# Interface swaps in a minibinder against a Thermofilum PH domain-containing protein

The target was a PH domain-containing protein from Thermofilum.

Target sequence: MRSKKRYVILRLKSNLLQTESPKDILKEWIQALYGIYGLSRIHLKEVYSDERNIYIYSINADAKDLFRSIFILDNNNLFRIIRVTGTLRKAKRIVSSLPRARSQAIN

Starting binder sequence: MKTEKEKVIEELKKLIEKMEKIDDSQFKNYRDEIRRVLKKVFLYAFGIKLSDEIVDLLMENHENNVKGFVEFLKKMLKKLENAQ

Predicted starting complex, target first:
């Protein structure tokens, strides 16, 4: 029928993303490791963002490990994966439960 | 006495030394070693057990540009050595 999706909840360091969107950075890393075929396999879509620098990306479910591997290029620890879910509704619920206060540790 | 991460770093350094000396036509001679080392790197750096298919895709993307591939390996090494 349709390809299954996974929803990756990411948090970004706020002080480093002034010139490029997070999606463009992720696409660059995918291409650097796996070329245009990697872009097609992952099918990266941004489906949520907010002021806390929390993002949800939709990816093809069978490309989860391929997607996770691109973070070896993240030398500055710009991204942190919070959770991977099977539905957007669950991902949004998790995002809603995250603390807003900056004093709360984000692991 | 060495941790698994330290062993992987040493294996990666040795691979880089070998591949700095070859041209593109010789890449195929190292595919088995590259696959083994890359799988260990991703396992110990990120806890990711990459399939042979994914590693082969990575190698196919780089097999006609050995110099570029060596630079990629050096970035991976730097990531491993600077892990917090």
């Amino acid at each position: 029928m349709r390809s299954k999706k996974r929803y990756v909840i990411l948090r970004l360091k706020s002080n480093l993303l002034q010139t490029e969107s997070p999606k463009d950075i992720l696409k660059e890393w995918i291409q650097a490791l796996y070329g245009i075929y990697g872009l097609s396999r992952i099918h990266l879509k941004e489906v949520y963002s907010d002021e806390r620098n929390i993002y949800i990306y939709s990816i093809n479910a069978d490309a989860k490990d391929l997607f996770r591997s691109i973070f070896i290029l993240d030398n500055n620890n710009l991204f942190r994966i919070i959770r991977v879910t099977g539905t957007l509704r669950k991902a949004k619920r998790i995002v809603s439960s995250l603390p807003r206060a900056r004093s709360q540790a984000i692991n | 006495m060495k941790t698994e991460k330290e062993k992987v770093i040493e294996e990666l350094k040795k691979l880089i030394e070998k591949m700095e000396k070859i041209d593109d036509s010789q890449f195929k001679n190292y595919r088995d070693e590259i696959r083994r080392v890359l799988k260990k790197v991703f396992l110990y750096a990120f806890g990711i057990k990459l399939s042979d298919e994914i590693v082969d895709l990575l190698m196919e993307n780089h097999e006609n540009n050995v110099k570029g591939f060596v630079e990629f390996l050096k970035k991976m090494l730097k990531k491993l050595e600077n892990a917090q």

All structures and changes in binding were computed, not measured.

## F42I/F72W/K79N

The predicted affinity of the F42I/F72W/K79N design sank below that of the starting binder, which remained the incumbent. On binder helix 2, Ile42 still lay against target Ser69 and Ile72, although binder Leu50 lost Ser69. On helix 4, the bulkier Trp72 kept target Leu73 but traded Leu33 for Ala32. Asn79 preserved the lysine's hydrogen bond to the target's Asp74 backbone and also touched Ile72. These modest shifts did not single out any swap as the cause.

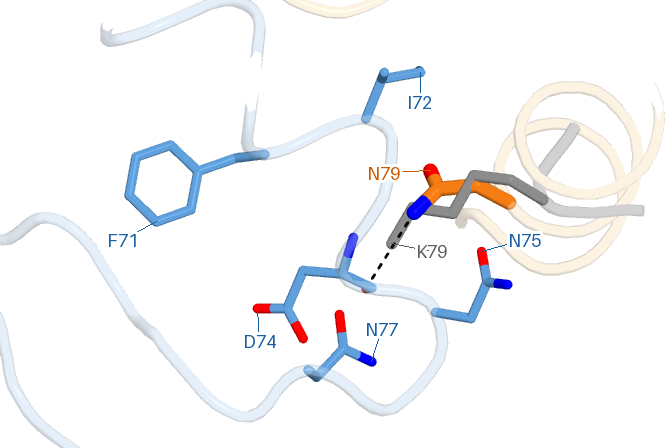
K79N beside target Phe71, Ile72, Asp74, Asn75 and Asn77, with the old side chain gray, the new one orange and target residues blue. Throughout, dashed lines are the polar contacts of just the one model drawn; the text follows the consensus of the predictions, so the two can differ.

## F42T/K79Y

With F42T/K79Y in the binder, the complex was expected to be far less stable. The short Thr42 no longer reached target Ser69 and Ile72, and binder Leu50 came away from target Asp65 and Ser69. Tyr79 rested on target Ile72 and Asp74, exchanging the hydrogen bond to Asp74 for one from its own backbone to Asn75. Removing the ring at position 42 plausibly left a gap, though the tyrosine may have shared the blame.

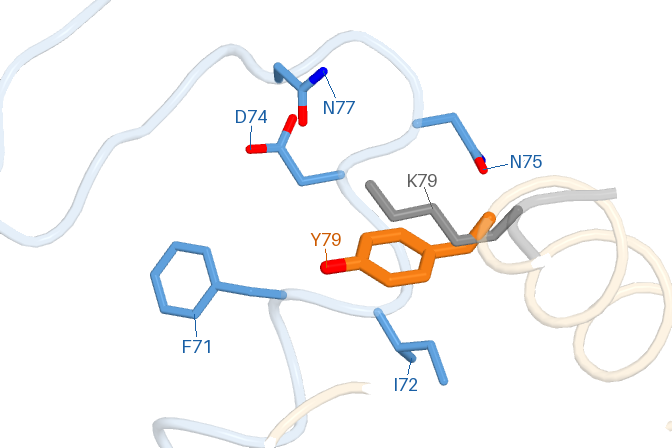
K79Y beside target Phe71, Ile72, Asp74, Asn75 and Asn77.

## M76Y

Predicted binding to the target was reduced after M76Y. Met76, on binder helix 4, had touched target Ile72, and the tyrosine reached Leu73 as well. The wider contact brought no benefit, perhaps because a large, rigid ring was hard to accommodate here. The incumbent kept its methionine.

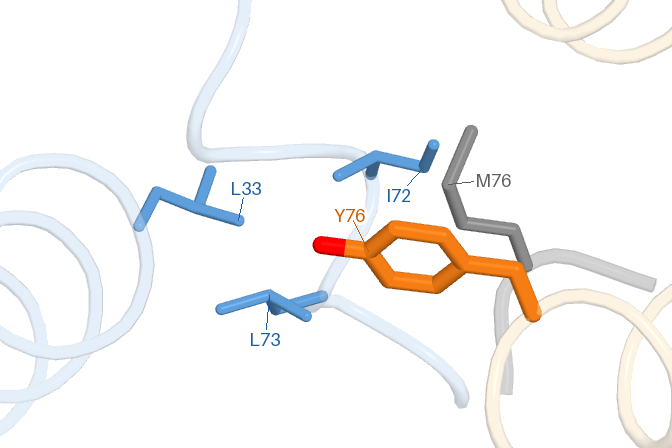
M76Y with target Leu33, Ile72 and Leu73.

## F42N

F42N left the design a weaker binder in the prediction, and it was not kept. Asn42 made no lasting contact where phenylalanine had covered target Ser69 and Ile72, and binder Leu50 again lost target Asp65 and Ser69. New contacts from binder Leu58 to target Leu33 and from binder Lys75 to target Leu73 did not compensate. Made alone, this swap suggested that a small polar group was a poor substitute for the ring's broad nonpolar face.

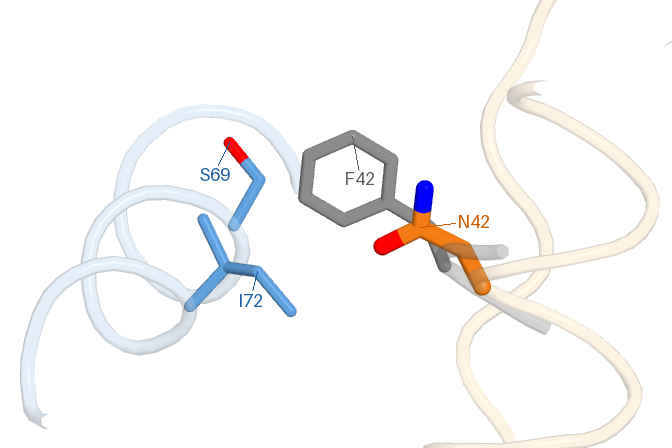
F42N with target Ser69 and Ile72.

## F72W/K79E

The F72W/K79E design's computed affinity fell far below the incumbent's. On binder helix 4, Phe72 had lain against target Leu33 and Leu73, while Lys79 had hydrogen-bonded to the backbone of target Asp74. The design could not be placed reliably on the target, so its contacts were unknown. Glutamate's negative charge may have been unwelcome near Asp74, but its effect could not be separated from the tryptophan's.

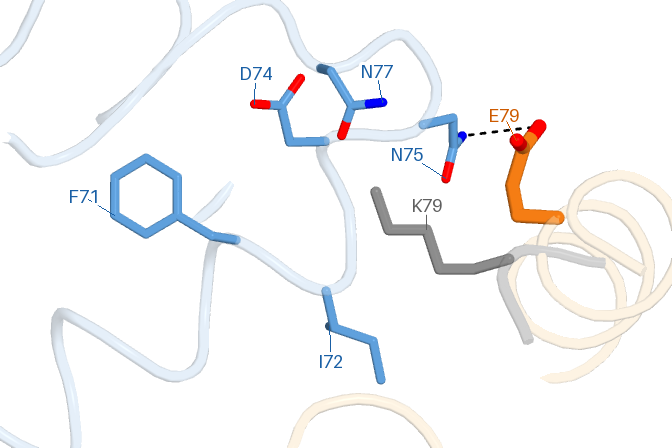
K79E with target Phe71, Ile72, Asp74, Asn75 and Asn77.

## I54V/N61D

Once the binder acquired I54V/N61D, both on helix 3, the modelled complex was much less stable, and no dependable bound structure emerged. In the incumbent, Ile54 sat among target Tyr34, Asp65 and Leu66, and Asn61 hydrogen-bonded to the backbone of target Ala32 and Leu33. Aspartate resembles asparagine in shape but lacks the amide that can donate to backbone carbonyls, and valine is a carbon short of isoleucine. Either loss could have mattered.

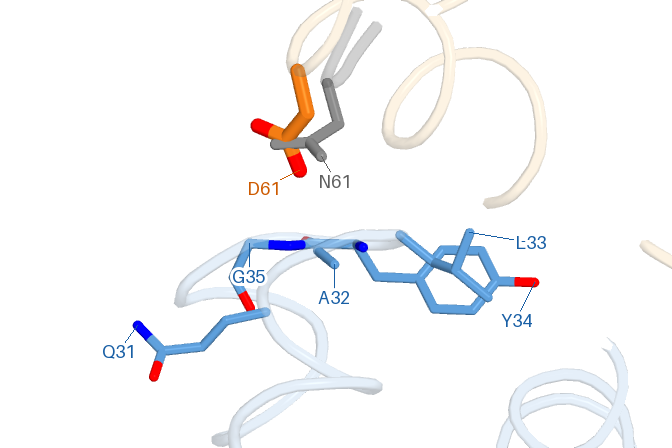
N61D with target Gln31, Ala32, Leu33, Tyr34 and Gly35.

## L58V/N61I/K79W

After L58V/N61I/K79W, predicted binding was sharply reduced, and the binder's position was too uncertain to assign contacts. The swaps shortened Leu58, which had leaned on target Tyr34, and replaced Asn61 and Lys79, which had bonded to the target backbone. An isoleucine side chain cannot form hydrogen bonds, so N61I was a reasonable suspect, though it was not tested alone. The starting binder stayed the incumbent.

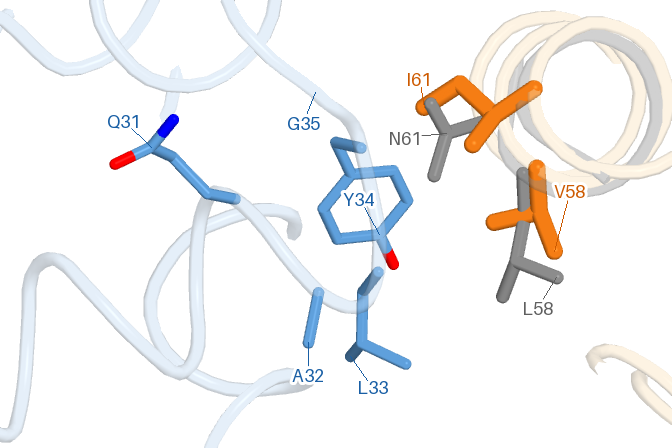
N61I and L58V, laid onto the earlier design's pose, with target Gln31, Ala32, Leu33, Tyr34 and Gly35.

## L50V/I54L

L50V/I54L made for a weaker predicted binder. Leu50, in the loop between binder helices 2 and 3, had contacted target Asp65 and Ser69, whereas the shorter valine only grazed Ser69. Leu54 held on to target Tyr34 and Leu66 but lost Asp65. Farther off, binder Phe72 lost target Leu73, and binder Lys79 gained a hydrogen bond to the target's Ile72 backbone. Thinner packing around Asp65 was a possible cause, and neither swap was retained.

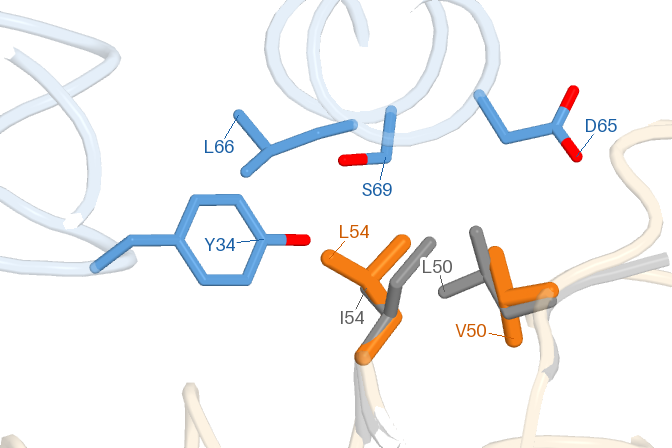
I54L and L50V with target Tyr34, Asp65, Leu66 and Ser69.

## I54L/L58F

The modelled affinity of I54L/L58F dropped below the incumbent's. This time binder Leu54 kept target Asp65 and Leu66 and gave up Tyr34, while Phe58, a turn along helix 3, spread from target Tyr34 onto Leu33 too. Binder Asn61 stopped packing against that leucine, and binder Phe46 lost target Phe71. The altered shapes may have changed how the helix sat, trading existing contacts for new ones.

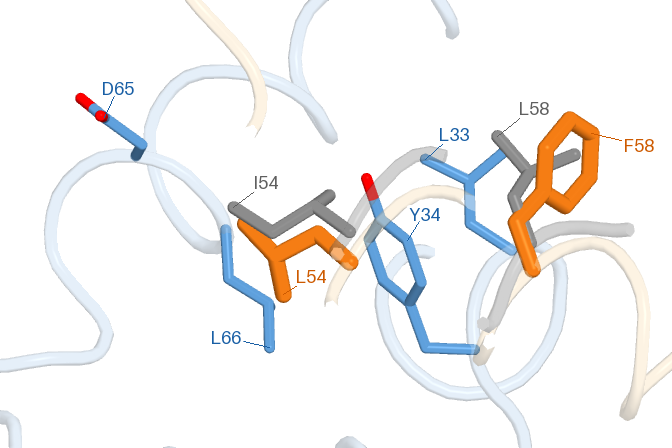
I54L and L58F with target Leu33, Tyr34, Asp65 and Leu66.

## F42Y/I48L

With F42Y/I48L, the complex was predicted to be more stable, and this design became the incumbent. Tyr42 preserved the ring's contacts with target Ser69 and Ile72 and added a hydrogen bond to the Ser69 backbone. In the binder's loop, Leu48 kept target Asp65 and Arg68 and extended to Ser69, while binder Leu50 withdrew from Asp65 and Ser69. The gain could have come from the new bond, the repacked loop or both. Leu50's contacts were evidently dispensable in this setting.

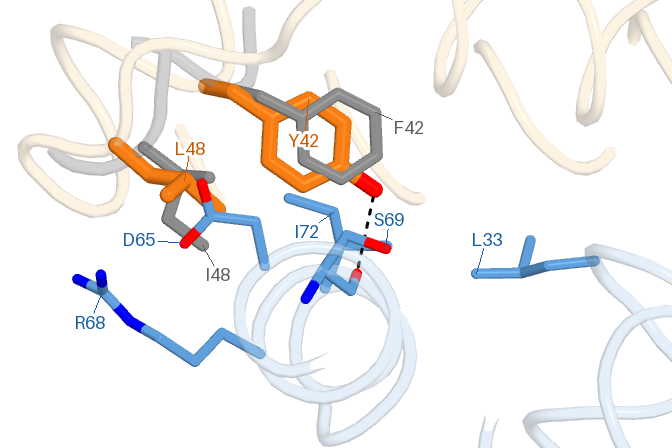
I48L and F42Y with target Leu33, Asp65, Arg68, Ser69 and Ile72.

## M76A

Computed binding improved after M76A, which joined F42Y/I48L in the incumbent. Alanine's lone methyl group still touched target Ile72, as methionine had, so the contacts alone did not explain the gain. Together with the loss for tyrosine, the result suggested limited room at binder position 76. Alanine also favors helices and has no flexible side chain to immobilize on binding, which may have helped.

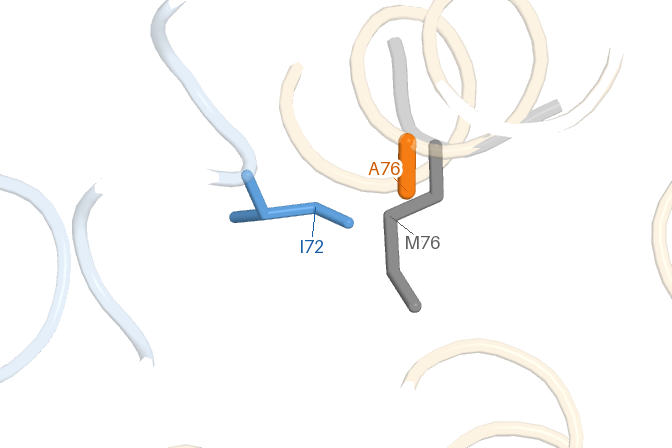
M76A with target Ile72.

## I54N/H62A

I54N/H62A yielded a binder expected to be weaker than the incumbent. Polar Asn54 retained target Leu66 but lost Tyr34 and Asp65. Ala62, also on helix 3, gave up the histidine's hydrogen bond to the target's Ala32 backbone and its contact with Leu33. Binder Leu50 regained its former partners, but helix 4 lost contacts with target Leu73 and Asn75. Each swap removed interactions, so both probably contributed.

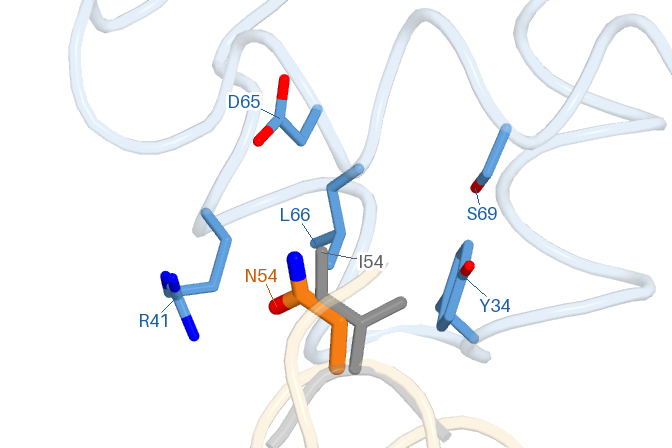
I54N with target Tyr34, Arg41, Asp65, Leu66 and Ser69.

## F46L

The F46L design's predicted affinity sank far below the incumbent's. Phe46, on binder helix 2, had nestled against target Phe71 and Ile72. Leucine is also hydrophobic, but smaller and without a flat ring, and it may have fitted that patch poorly in this sequence context. No trustworthy bound arrangement was available to check that reading.

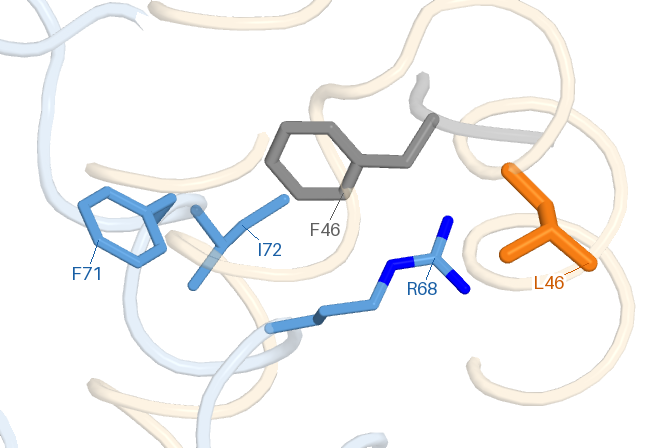
F46L, laid onto the earlier design's pose, with target Arg68, Phe71 and Ile72.

## Y42F/F46L/E63K

When the binder took on Y42F/F46L/E63K, the computed complex was far less stable and its geometry unresolved. Besides shrinking position 46, the design removed the Tyr42 hydroxyl, the likely donor to the target's Ser69 backbone. It also reversed the charge at position 63, a binder loop residue that had made no lasting target contact. Together the added swaps failed to rescue F46L, and the incumbent stood.

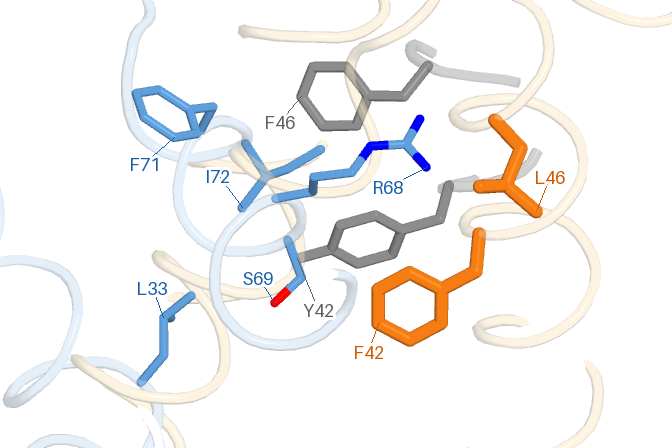
Y42F and F46L, laid onto the earlier design's pose, with target Leu33, Arg68, Ser69, Phe71 and Ile72.

## L58F

After L58F alone, predicted binding was greatly reduced, so leucine stayed. The ring touched target Leu33 in addition to Tyr34, and binder Phe72 gained target Leu73. These added contacts did not account for the drop. Both designs carrying Phe58 lost ground, which hinted that the ring was too bulky for this part of helix 3.

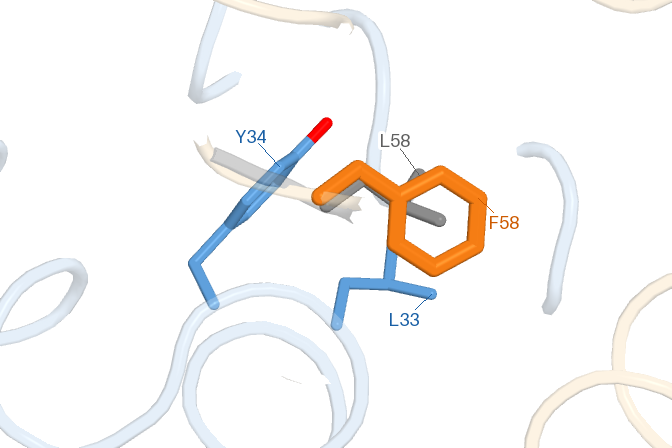
L58F with target Leu33 and Tyr34.

## L38V/Y42F/F46L

L38V/Y42F/F46L left the design a stronger predicted binder, and it became the incumbent. Phe42 lost the tyrosine's hydrogen bond but still covered target Ser69 and Ile72. Leu46 kept target Phe71 and Ile72 and added Ser69. Position 38, on the same binder helix, had no persistent target contact as leucine or valine.

Y42F/F46L had fared very badly alongside E63K, so context clearly mattered. Val38 may have adjusted the binder's internal packing to suit Leu46. However, L38V was never tried alone, and the two designs also differed at position 63.

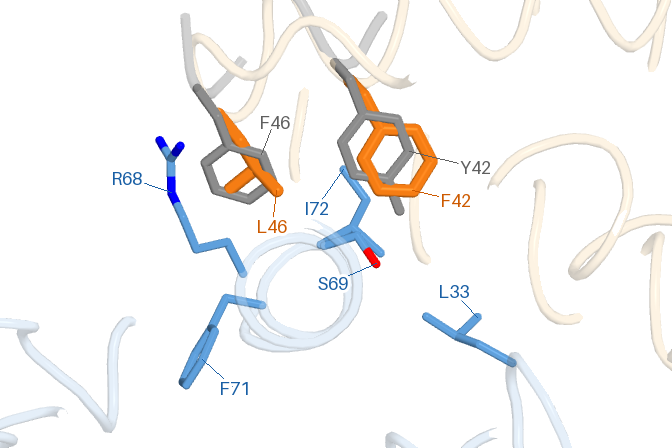
F46L and Y42F with target Leu33, Arg68, Ser69, Phe71 and Ile72.

## V41Y/L57W/L58M

The expected affinity of V41Y/L57W/L58M fell below the incumbent's. On binder helix 2, Tyr41 settled against target Ile72, which valine had only brushed. On helix 3, Trp57 kept target Tyr37 but exchanged Tyr34 for Arg41 and Leu66, and Met58 kept target Tyr34 but lost Leu33. The salt bridge from binder Glu53 to target Arg41 disappeared, as did the contact between binder Ala76 and target Ile72. The larger rings may have displaced useful interactions, although no swap was isolated.

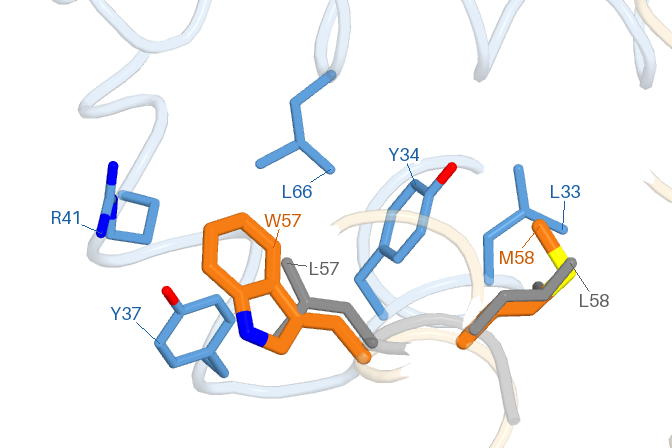
L57W and L58M with target Leu33, Tyr34, Tyr37, Arg41 and Leu66.

## L38V/F46L/I48L/M76A and the target's preferences

The best design carried L38V/F46L/I48L/M76A, with position 42 back at phenylalanine. It was predicted to bind far better than the start, and its interface was modelled with confidence.

Final binder sequence: MKTEKEKVIEELKKLIEKMEKIDDSQFKNYRDEIRRVVKKVFLYALGLKLSDEIVDLLMENHENNVKGFVEFLKKALKKLENAQ

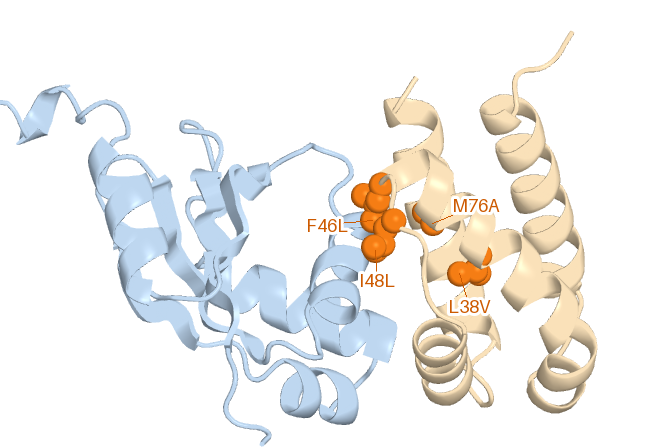
The whole final complex, with the target pale blue, the binder pale orange and side chains that differ from the start as orange spheres.

The predictions favored closely fitted hydrophobic side chains around target Ser69, Phe71 and Ile72: an aromatic ring at binder position 42, a small alanine at 76, and phenylalanine or leucine at 46, the leucine succeeding only together with L38V/Y42F. Binder Leu48 extended this surface over target Asp65 and Arg68. On helix 3, the favored design retained aliphatic Ile54, Leu57 and Leu58 around target Tyr34, and binder Phe72 on helix 4 lay against target Leu33.

Polar contacts complemented that packing. Binder Glu53 paired with target Arg41, binder Asn61 and His62 bonded to the target backbone around Ala32, and binder Lys79 and Asn82 engaged the target loop from Asp74 to Asn77. The predictions supported keeping hydrogen-bond donors at binder positions 61, 62 and 79, although these were changed only in combinations.

They argued against small polar residues at binder position 42, aromatic bulk at 58 or 76, and F46L on its own. Less directly, they disfavored replacing Ile54 or putting tryptophan at 72. Against this target, they favored a side chain's fit with its neighbors over simply touching more residues.